# Editing a nanobody against a nuclear transport factor 2 family protein

The target, a nuclear transport factor 2 family protein from Roseobacteraceae: MEQRTEVVYRYIRALNESDLNTISDLFSDTVVALDPVGTKRIDGRAALLEFFKNGPFTRSIHAELEGQVRLAGNSAAFAFIAHSDGKEMHIIDVFEFDEHNQIAKLLAYWSNANVVNLD

The starting nanobody: QVQLQESGGGLVQAGGSLRLSCAASGRTDSNYDMGWFRQAPGKEREFVAAVLFFNFNPYNADSVKGRFTISRDNAKNTVSLQMNSLKPEDTAVYYCAAMDAADFSEDNVAYWGQGTQVTVSS

In silico complex, binder last:
């Protein structure tokens, strides 16, 4: 339980530090990710690492948790704000954990409708 | 109105590489996700790859996964597709697309480029 909350904190830190090693440690080798939901799914740790390496980690993104991590069953749900290029994106993520407390499923809820722009 | 101009197509041997580029110009509302579709002779146009405007999340169709890498440069207003380990079945006209929504269907494409031919010979 507390361990799963720590996984969320480590994930947020990894986003802020562009830390592929931490991403690799946190996710199951059989992870399924939808980031965001509605896009093509990402299957497996190797594909997820390429996803971060070639996308989010090519940018300076600052992520901060918004409120508390919610734990239920084998899952954690949390909100955070991502900042980049003078814009902010409001995101809700859900992690589902396996029996080893690695992230087996990532569902990220965000879209261009959730961007707060500076005019 | 957004205008999209592709470049970098051509003839290449199987196993080779090409890099496609798409320059966006004109008046933009700024929040388009960008991507590539392709159409082989006698086939429906199909999704190849996309990259989101906000955090540059990249996506690939299963048929090109591990071989193609999409990238985006907002300062130059360009999107690029690095195509490695090319196969004859990659032969198609490749279209740059500006998209309203993240599901990457043709229905969400707001603007199309004119297309660039990629031909992979054995």
């Amino acid at each position: 339980m507390e361990q799963r909350t720590e996984v969320v904190y480590r994930y947020i830190r990894a986003l802020n530090e562009s830390d592929l090693n931490t991403i690799s440690d946190l996710f199951s080798d059989t992870v399924v990710a939808l980031d965001p939901v509605g896009t093509k799914r990402i299957d497996g740790r190797a594909a997820l690492l390429e996803f971060f390496k070639n996308g989010p980690f090519t940018r300076s993104i600052h992520a901060e948790l918004e409120g508390q991590v919610r734990l239920a069953g084998n899952s954690a749900a949390f909100a955070f704000i991502a900042h980049s290029d003078g814009k902010e994106m409001h995101i809700i993520d859900v992690f589902e954990f396996d029996e080893h407390n690695q992230i087996a499923k990532l569902l990220a809820y965000w879209s261009n409708a959730n961007v707060v722009n500076l005019d | 109105q957004v205008q999209l101009q592709e470049s970098g197509g051509g003839l290449v041997q199987a196993g080779g590489s090409l890099r496609l580029s798409c320059a966006a110009s004109g008046r933009t509302d700024s929040n388009y996700d960008m991507g590539w579709f392709r159409q082989a002779p006698g086939k429906e146009r199909e999704f190849v790859a996309a990259v989101l405007f906000f955090n540059f999340n990249p996506y690939n169709a299963d048929s090109v996964k591990g071989r193609f890498t999409i990238s985006r440069d907002n300062a130059k207003n360009t999107v690029s597709l690095q195509m490695n380990s090319l196969k004859p079945e990659d032969t198609a006209v490749y279209y740059c697309a500006a998209m309203d929504a993240a599901d990457f269907s043709e229905d969400n494409v707001a603007y199309w480029g004119q297309g660039t031919q990629v031909t992979v010979s054995s």

The site combined nonpolar target residues, including Pro36, Phe51, Ala82, Met89 and Trp110, with polar ones such as Arg59, Lys87 and Asn112. The nanobody met it mainly through its second complementarity-determining region (CDR2), with support from CDR1 and CDR3. Residues are numbered sequentially along each chain.

Every structure described here, like every gain, loss or lack of change, was estimated by computation and not measured. Each round edited the best design so far, called the reference, and was compared with it.

## Round 1. Isoleucine in place of Phe53

Isoleucine in place of Phe53, in CDR2, was predicted to be deleterious. The phenylalanine had rested against target Lys87, Asn112 and Val115, whereas the variant could not be placed reliably. A branched aliphatic side chain may have given up the ring's broad contact without offering anything to the polar groups nearby. The edit was dropped.

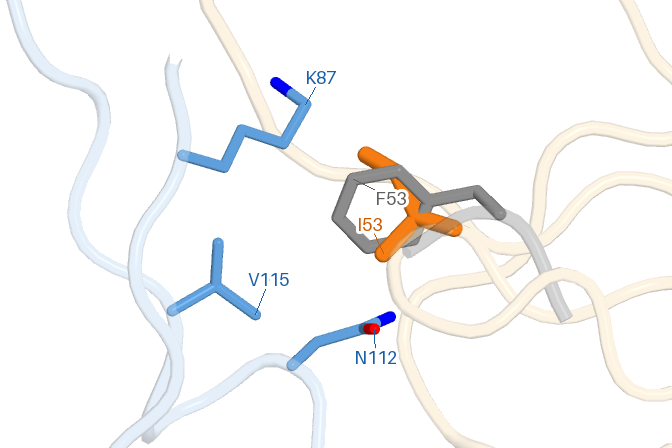
Binder Phe53 (gray) and its isoleucine replacement (orange) are shown with target Lys87, Asn112 and Val115 (blue). Throughout, dashed lines are the polar contacts of just the one model drawn; the text counts only contacts that most of the models share.

## Round 2. Glutamine in place of Phe56

Glutamine in place of Phe56, also in CDR2, was computed to be unfavorable. The ring had lain against target Gly55 and Arg59. Glutamine may have fitted that surface less well, although no dependable model of its contacts emerged. The reference stayed as it was.

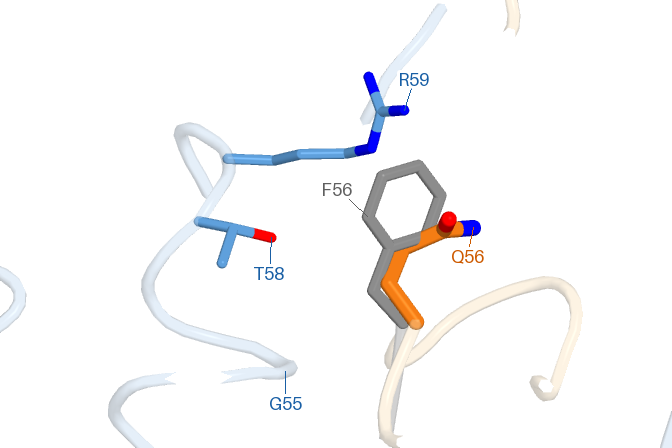
Glutamine replaces binder Phe56 near target Gly55, Thr58 and Arg59.

## Round 3. Lysine in place of Pro58

With lysine in place of Pro58 in CDR2, the predicted effect was beneficial. Proline had packed against target Phe51, Asn54 and Gly55, in a helical part of the site. Lysine instead formed a hydrogen bond to the backbone of Asn54. Its long, flexible side chain ends in a donor suited to an exposed carbonyl, which plausibly repaid the lost packing. This design became the reference.

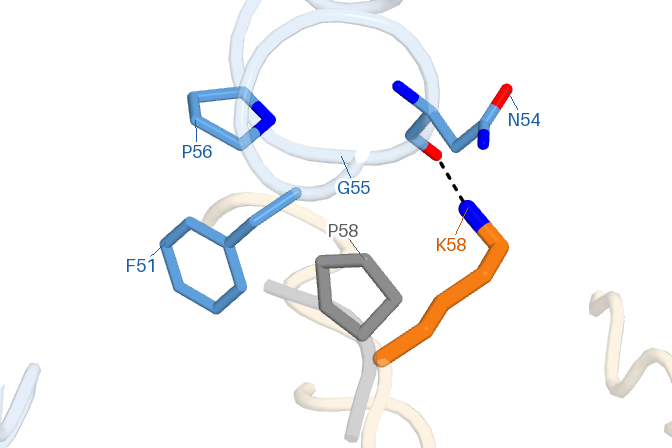
Lysine replaces binder Pro58 beside target Phe51, Asn54, Gly55 and Pro56.

## Round 4. Edits at Asn31 and Phe56

Glutamate in place of Asn31 (CDR1), together with glutamine in place of Phe56, was predicted to be strongly deleterious. The backbone of Asn31 had hydrogen-bonded to target Asn112, and Phe56 had covered target Gly55 and Arg59. The variant's contacts were uncertain. The loss exceeded that in round 2, suggesting an added cost from glutamate, though the reference had changed in between. Neither edit was kept.

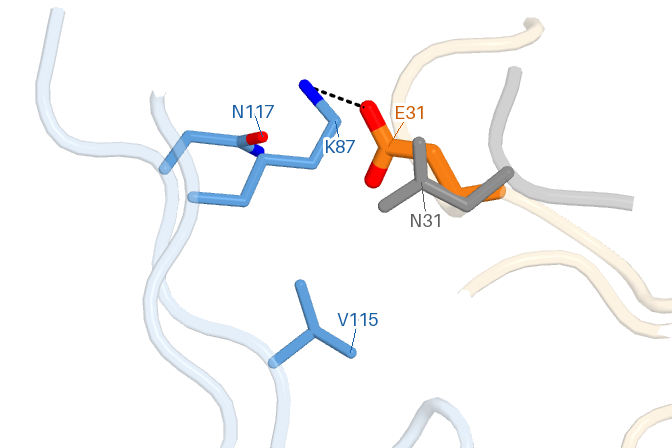
Glutamate in place of binder Asn31 is shown with target Lys87, Val115 and Asn117.

## Round 5. Tyrosine in place of Phe54

Tyrosine in place of Phe54, in CDR2, was computed to be highly unfavorable. Phenylalanine had nestled among target Ala82, Ser84, Lys87 and Met89, with its backbone hydrogen-bonded to Arg59. The variant had no trustworthy placement. Because tyrosine adds only a hydroxyl, the pocket may have lacked room or a bonding partner for that group. Phe54 was retained.

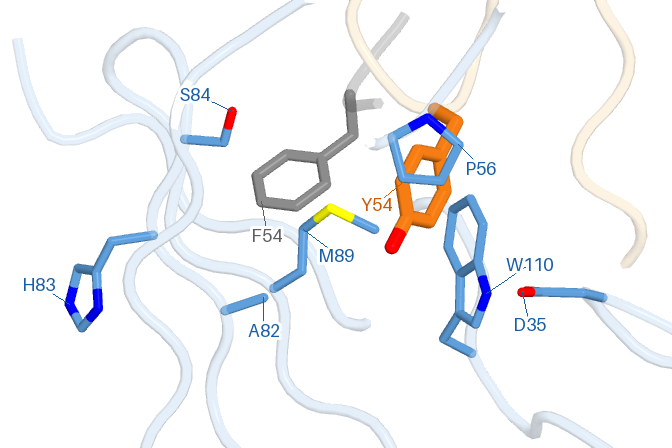
Tyrosine replaces binder Phe54 among target residues including Ala82, His83, Ser84 and Met89.

## Round 6. Methionine in place of Phe56

Methionine in place of Phe56 was predicted to be deleterious and was discarded. Whether it preserved the ring's contacts with target Gly55 and Arg59 could not be established. Since methionine is nonpolar, hydrophobic character alone seemed insufficient to replace phenylalanine here.

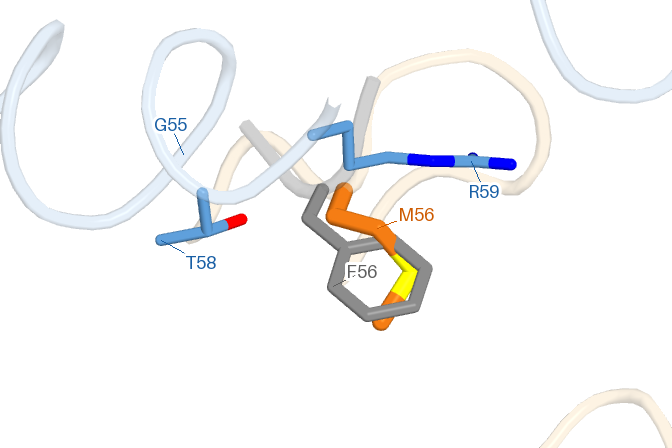
Methionine replaces binder Phe56 near target Gly55, Thr58 and Arg59.

## Round 7. Edits at Leu52, Phe56 and Asp103

This round put isoleucine in place of both Leu52 and Phe56 (CDR2), and glutamate in place of Asp103 (CDR3). The combination was computed to be strongly unfavorable. Leu52 had packed against target Pro36 and Trp110, Phe56 had met target Gly55 and Arg59, and Asp103 had only grazed target Gly38. Isoleucine branches close to the backbone and might have crowded the loop, but the new arrangement was unresolved and no single edit could be blamed. All were dropped.

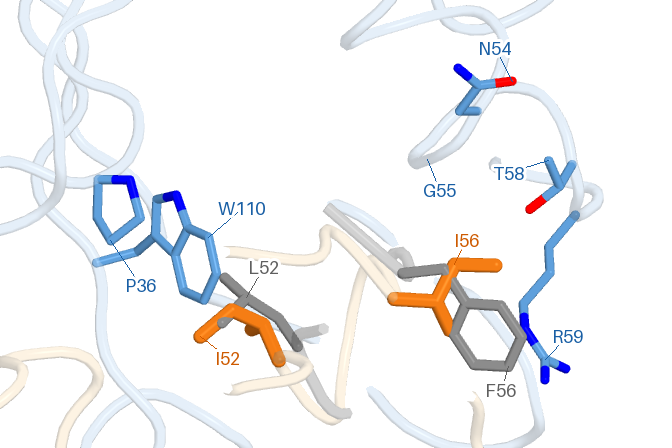
Isoleucines replace binder Leu52 and Phe56 near target Pro36, Gly55, Arg59 and Trp110.

## Round 8. Isoleucine in place of Phe54

A large deleterious effect was predicted for isoleucine in place of Phe54. No reliable structure showed what became of the packing against target Ala82, Ser84, Lys87 and Met89. Taken with round 5, the result suggested a pocket matched to a flat, unsubstituted ring, which the shorter isoleucine could not fill. The reference was unchanged.

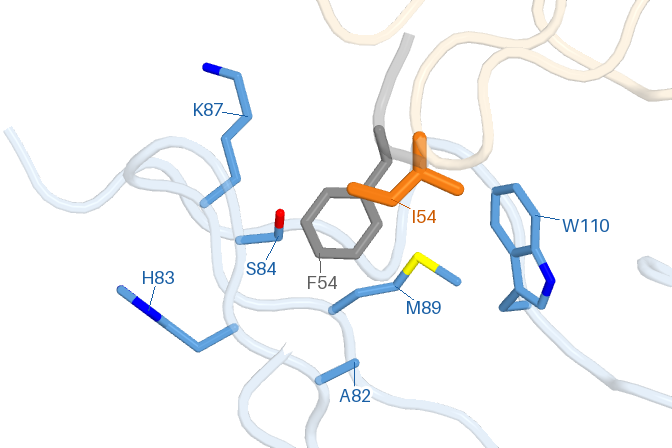
Isoleucine replaces binder Phe54 beside target Ala82, Ser84, Lys87 and Met89.

## Round 9. Histidine in place of Asn55

Histidine in place of Asn55, in CDR2, was computed to be highly unfavorable. In the reference, asparagine sat against target Pro56 and Trp110. Histidine's position was uncertain, but its bulkier, still polar ring may have been costly to bury beside these nonpolar residues. The edit was not carried forward.

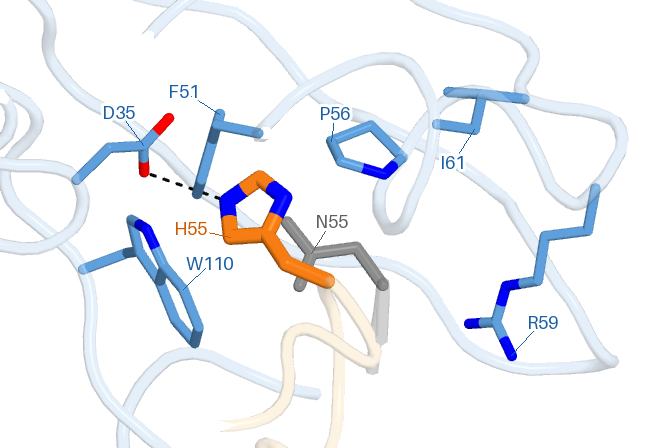
Histidine replaces binder Asn55 near target Pro56, Arg59, Ile61 and Trp110.

## Round 10. Serine in place of Asp33

Serine in place of Asp33, in CDR1, was predicted to be strongly deleterious. The aspartate had hydrogen-bonded to target Asn112. Serine is shorter and uncharged and may have failed to maintain that bond, although the variant could not be modelled with confidence. Asp33 stayed.

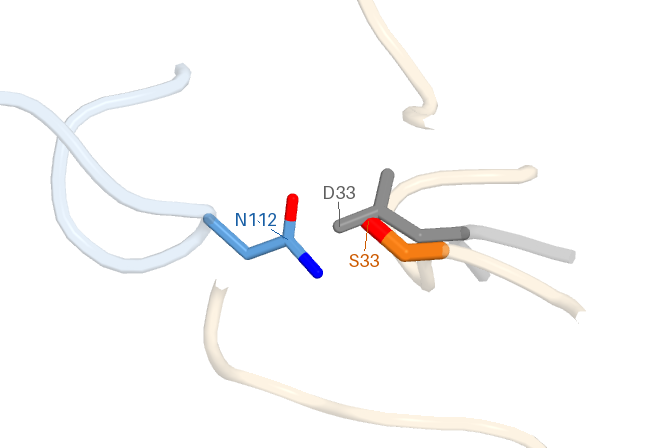
Serine replaces binder Asp33 next to target Asn112.

## Round 11. Tryptophan in place of Asn55

Tryptophan in place of Asn55 was computed to be favorable. It kept the contacts with target Pro56 and Trp110 and extended to Ile61, Ala82, Met89 and Ile91. The large indole apparently filled a hydrophobic hollow that neither asparagine nor histidine suited.

Elsewhere, binder Asn31 and Phe53 gained packing against target Asn112, and Asn31 bonded to its backbone. Binder Leu52 lost its packing against target Trp110, while binder Asn57 and Lys58 lost hydrogen bonds to the backbones of target Asp35 and Asn54, respectively. Despite these losses, the design became the reference.

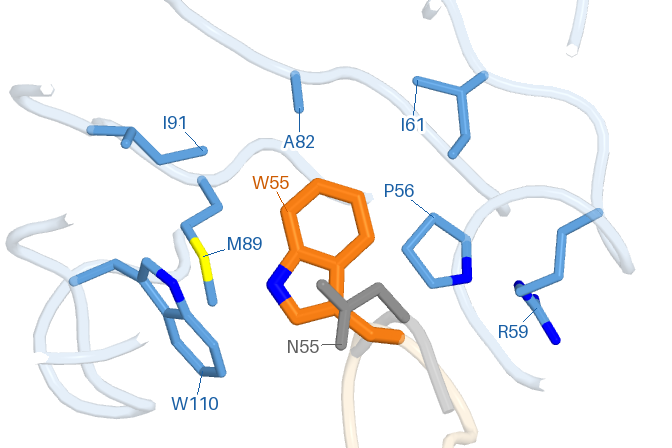
Tryptophan replaces binder Asn55 among target Pro56, Ile61, Ala82, Met89, Ile91 and Trp110.

## Round 12. Edits at Tyr32 and Phe53

Phenylalanine in place of Tyr32 (CDR1) and asparagine in place of Phe53 were together predicted to be beneficial. Position 32 only brushed target Asn112, before and after. Asn53 formed hydrogen bonds to target Lys87 and Asn112, where the ring had simply packed. Binder Asn31 also exchanged its bonds with target Asn112 for bonds to Lys87 and Asn117.

An amide can both donate and accept hydrogen bonds, so it may have suited this polar patch as the isoleucine of round 1 could not. Neither edit was tested alone, however, and both passed into the new reference.

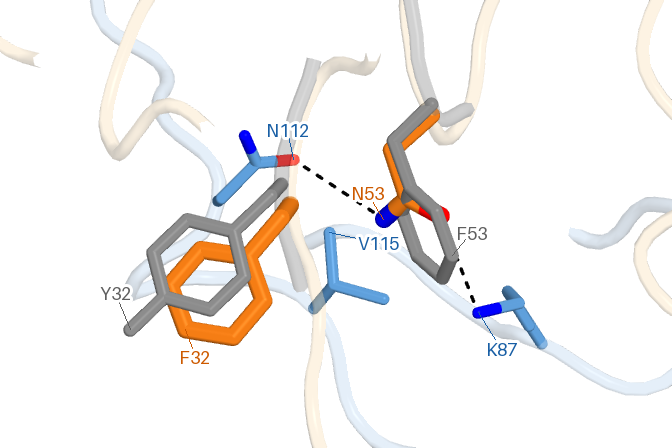
Asparagine in place of binder Phe53 and phenylalanine in place of Tyr32 are shown with target Lys87, Asn112 and Val115.

## Round 13. Edits at Leu52, Phe56 and Ala102

The edits were tyrosine in place of Leu52, glycine in place of Phe56 and histidine in place of Ala102 (CDR3). Their joint effect was computed to be favorable. Tyr52 packed against target Trp110, which leucine by then scarcely reached. His102 met target Pro36 and Trp110, where alanine had made no stable contact. Gly56 gave up the ring's packing against target Arg59 and only skimmed the surface, while the backbones of binder Phe54 and Trp55 gained hydrogen bonds to that arginine.

The new rings may have improved coverage of target Trp110, and glycine may have let the loop settle as larger replacements could not. These contributions could not be separated, and all three edits joined the reference.

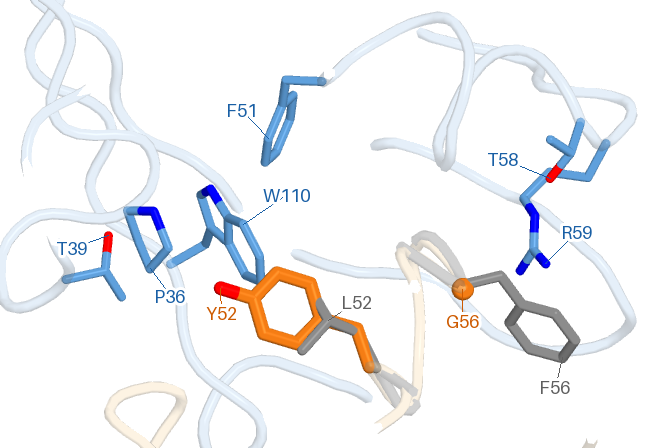
Glycine in place of binder Phe56 and tyrosine in place of Leu52 are shown with target Pro36, Phe51, Arg59 and Trp110.

## Round 14. Edits at Asp29, Asp33 and Tyr52

Tyrosine in place of both Asp29 and Asp33 (CDR1), with asparagine in place of Tyr52, was predicted to be strongly deleterious. Position 29 lost its backbone hydrogen bond to target Asn117, and Tyr29 merely grazed target Ser111, Asn112 and Ala113. Position 33 lost its bond to target Asn112 and found no steady partner, while Asn52 hardly reached target Trp110.

The nanobody shifted, bringing its Phe32 against target Pro36, Thr39 and Ser111 and costing its Asn31 contacts with target Lys87, Asn112 and Val115. Removal of Asp33 probably contributed, given round 10. None of the edits was kept.

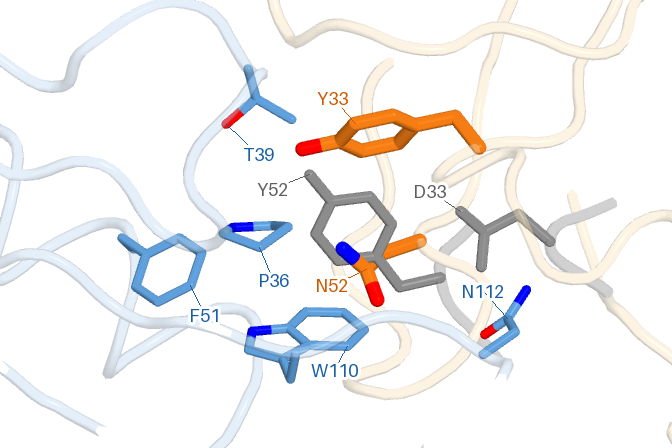
Asparagine in place of binder Tyr52 and tyrosine in place of Asp33 are shown with target Pro36, Thr39, Trp110 and Asn112.

## Round 15. Arginine in place of Asp103

Arginine in place of Asp103 was predicted to be about neutral. Aspartate had made only glancing contact with target Gly38, whereas arginine hydrogen-bonded to its backbone. Competition from water and the cost of ordering a long side chain may have offset the new bond. The reference kept Asp103.

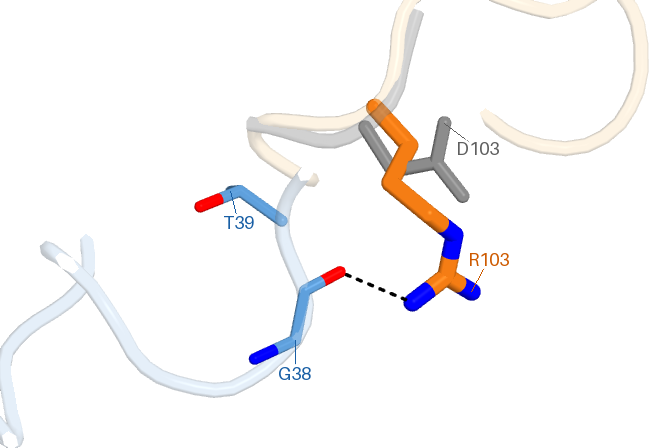
Arginine replaces binder Asp103 beside target Gly38 and Thr39.

## The final design

The best design was that of round 13, computed to be far more favorable than the start, with a confidently modelled interface. It carried Phe32, Tyr52, Asn53, Trp55, Gly56, Lys58 and His102.

Its sequence: QVQLQESGGGLVQAGGSLRLSCAASGRTDSNFDMGWFRQAPGKEREFVAAVYNFWGNKYNADSVKGRFTISRDNAKNTVSLQMNSLKPEDTAVYYCAAMDAHDFSEDNVAYWGQGTQVTVSS

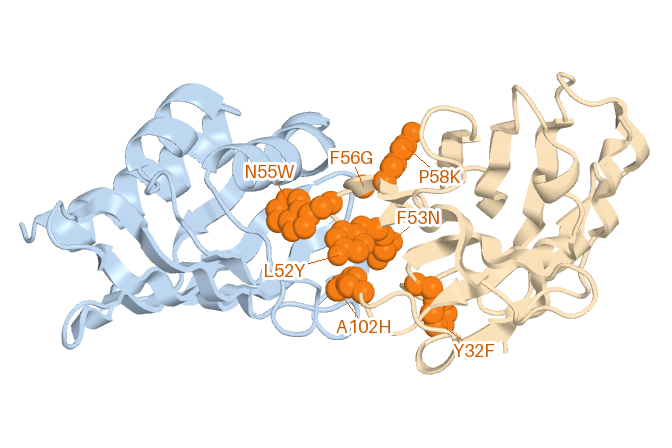
The final complex is shown with the target in pale blue, the binder in pale orange and the side chains that differ from the start as orange spheres.

## What this target wants from a binder

The predictions favored an aromatic core in CDR2, with Phe54 against target Ala82, Lys87 and Met89, Trp55 reaching target Pro56, Ile61 and Trp110, and both backbones bonded to target Arg59. Rings at binder positions 52 and 102, beside target Trp110, were favored in combination with glycine at 56.

Around that core, they favored hydrogen-bonding residues. Binder Asn31, Asp33 and Asn53 (introduced with Phe32) engaged the target's Lys87, Asn112 and Asn117 patch, and binder Lys58 engaged target Asn54.

The predictions argued against tyrosine or isoleucine at binder position 54, histidine at 55, isoleucine at 53, glutamine or methionine at 56, and the loss of Asp33. An added hydrogen bond from position 103 brought no clear predicted gain.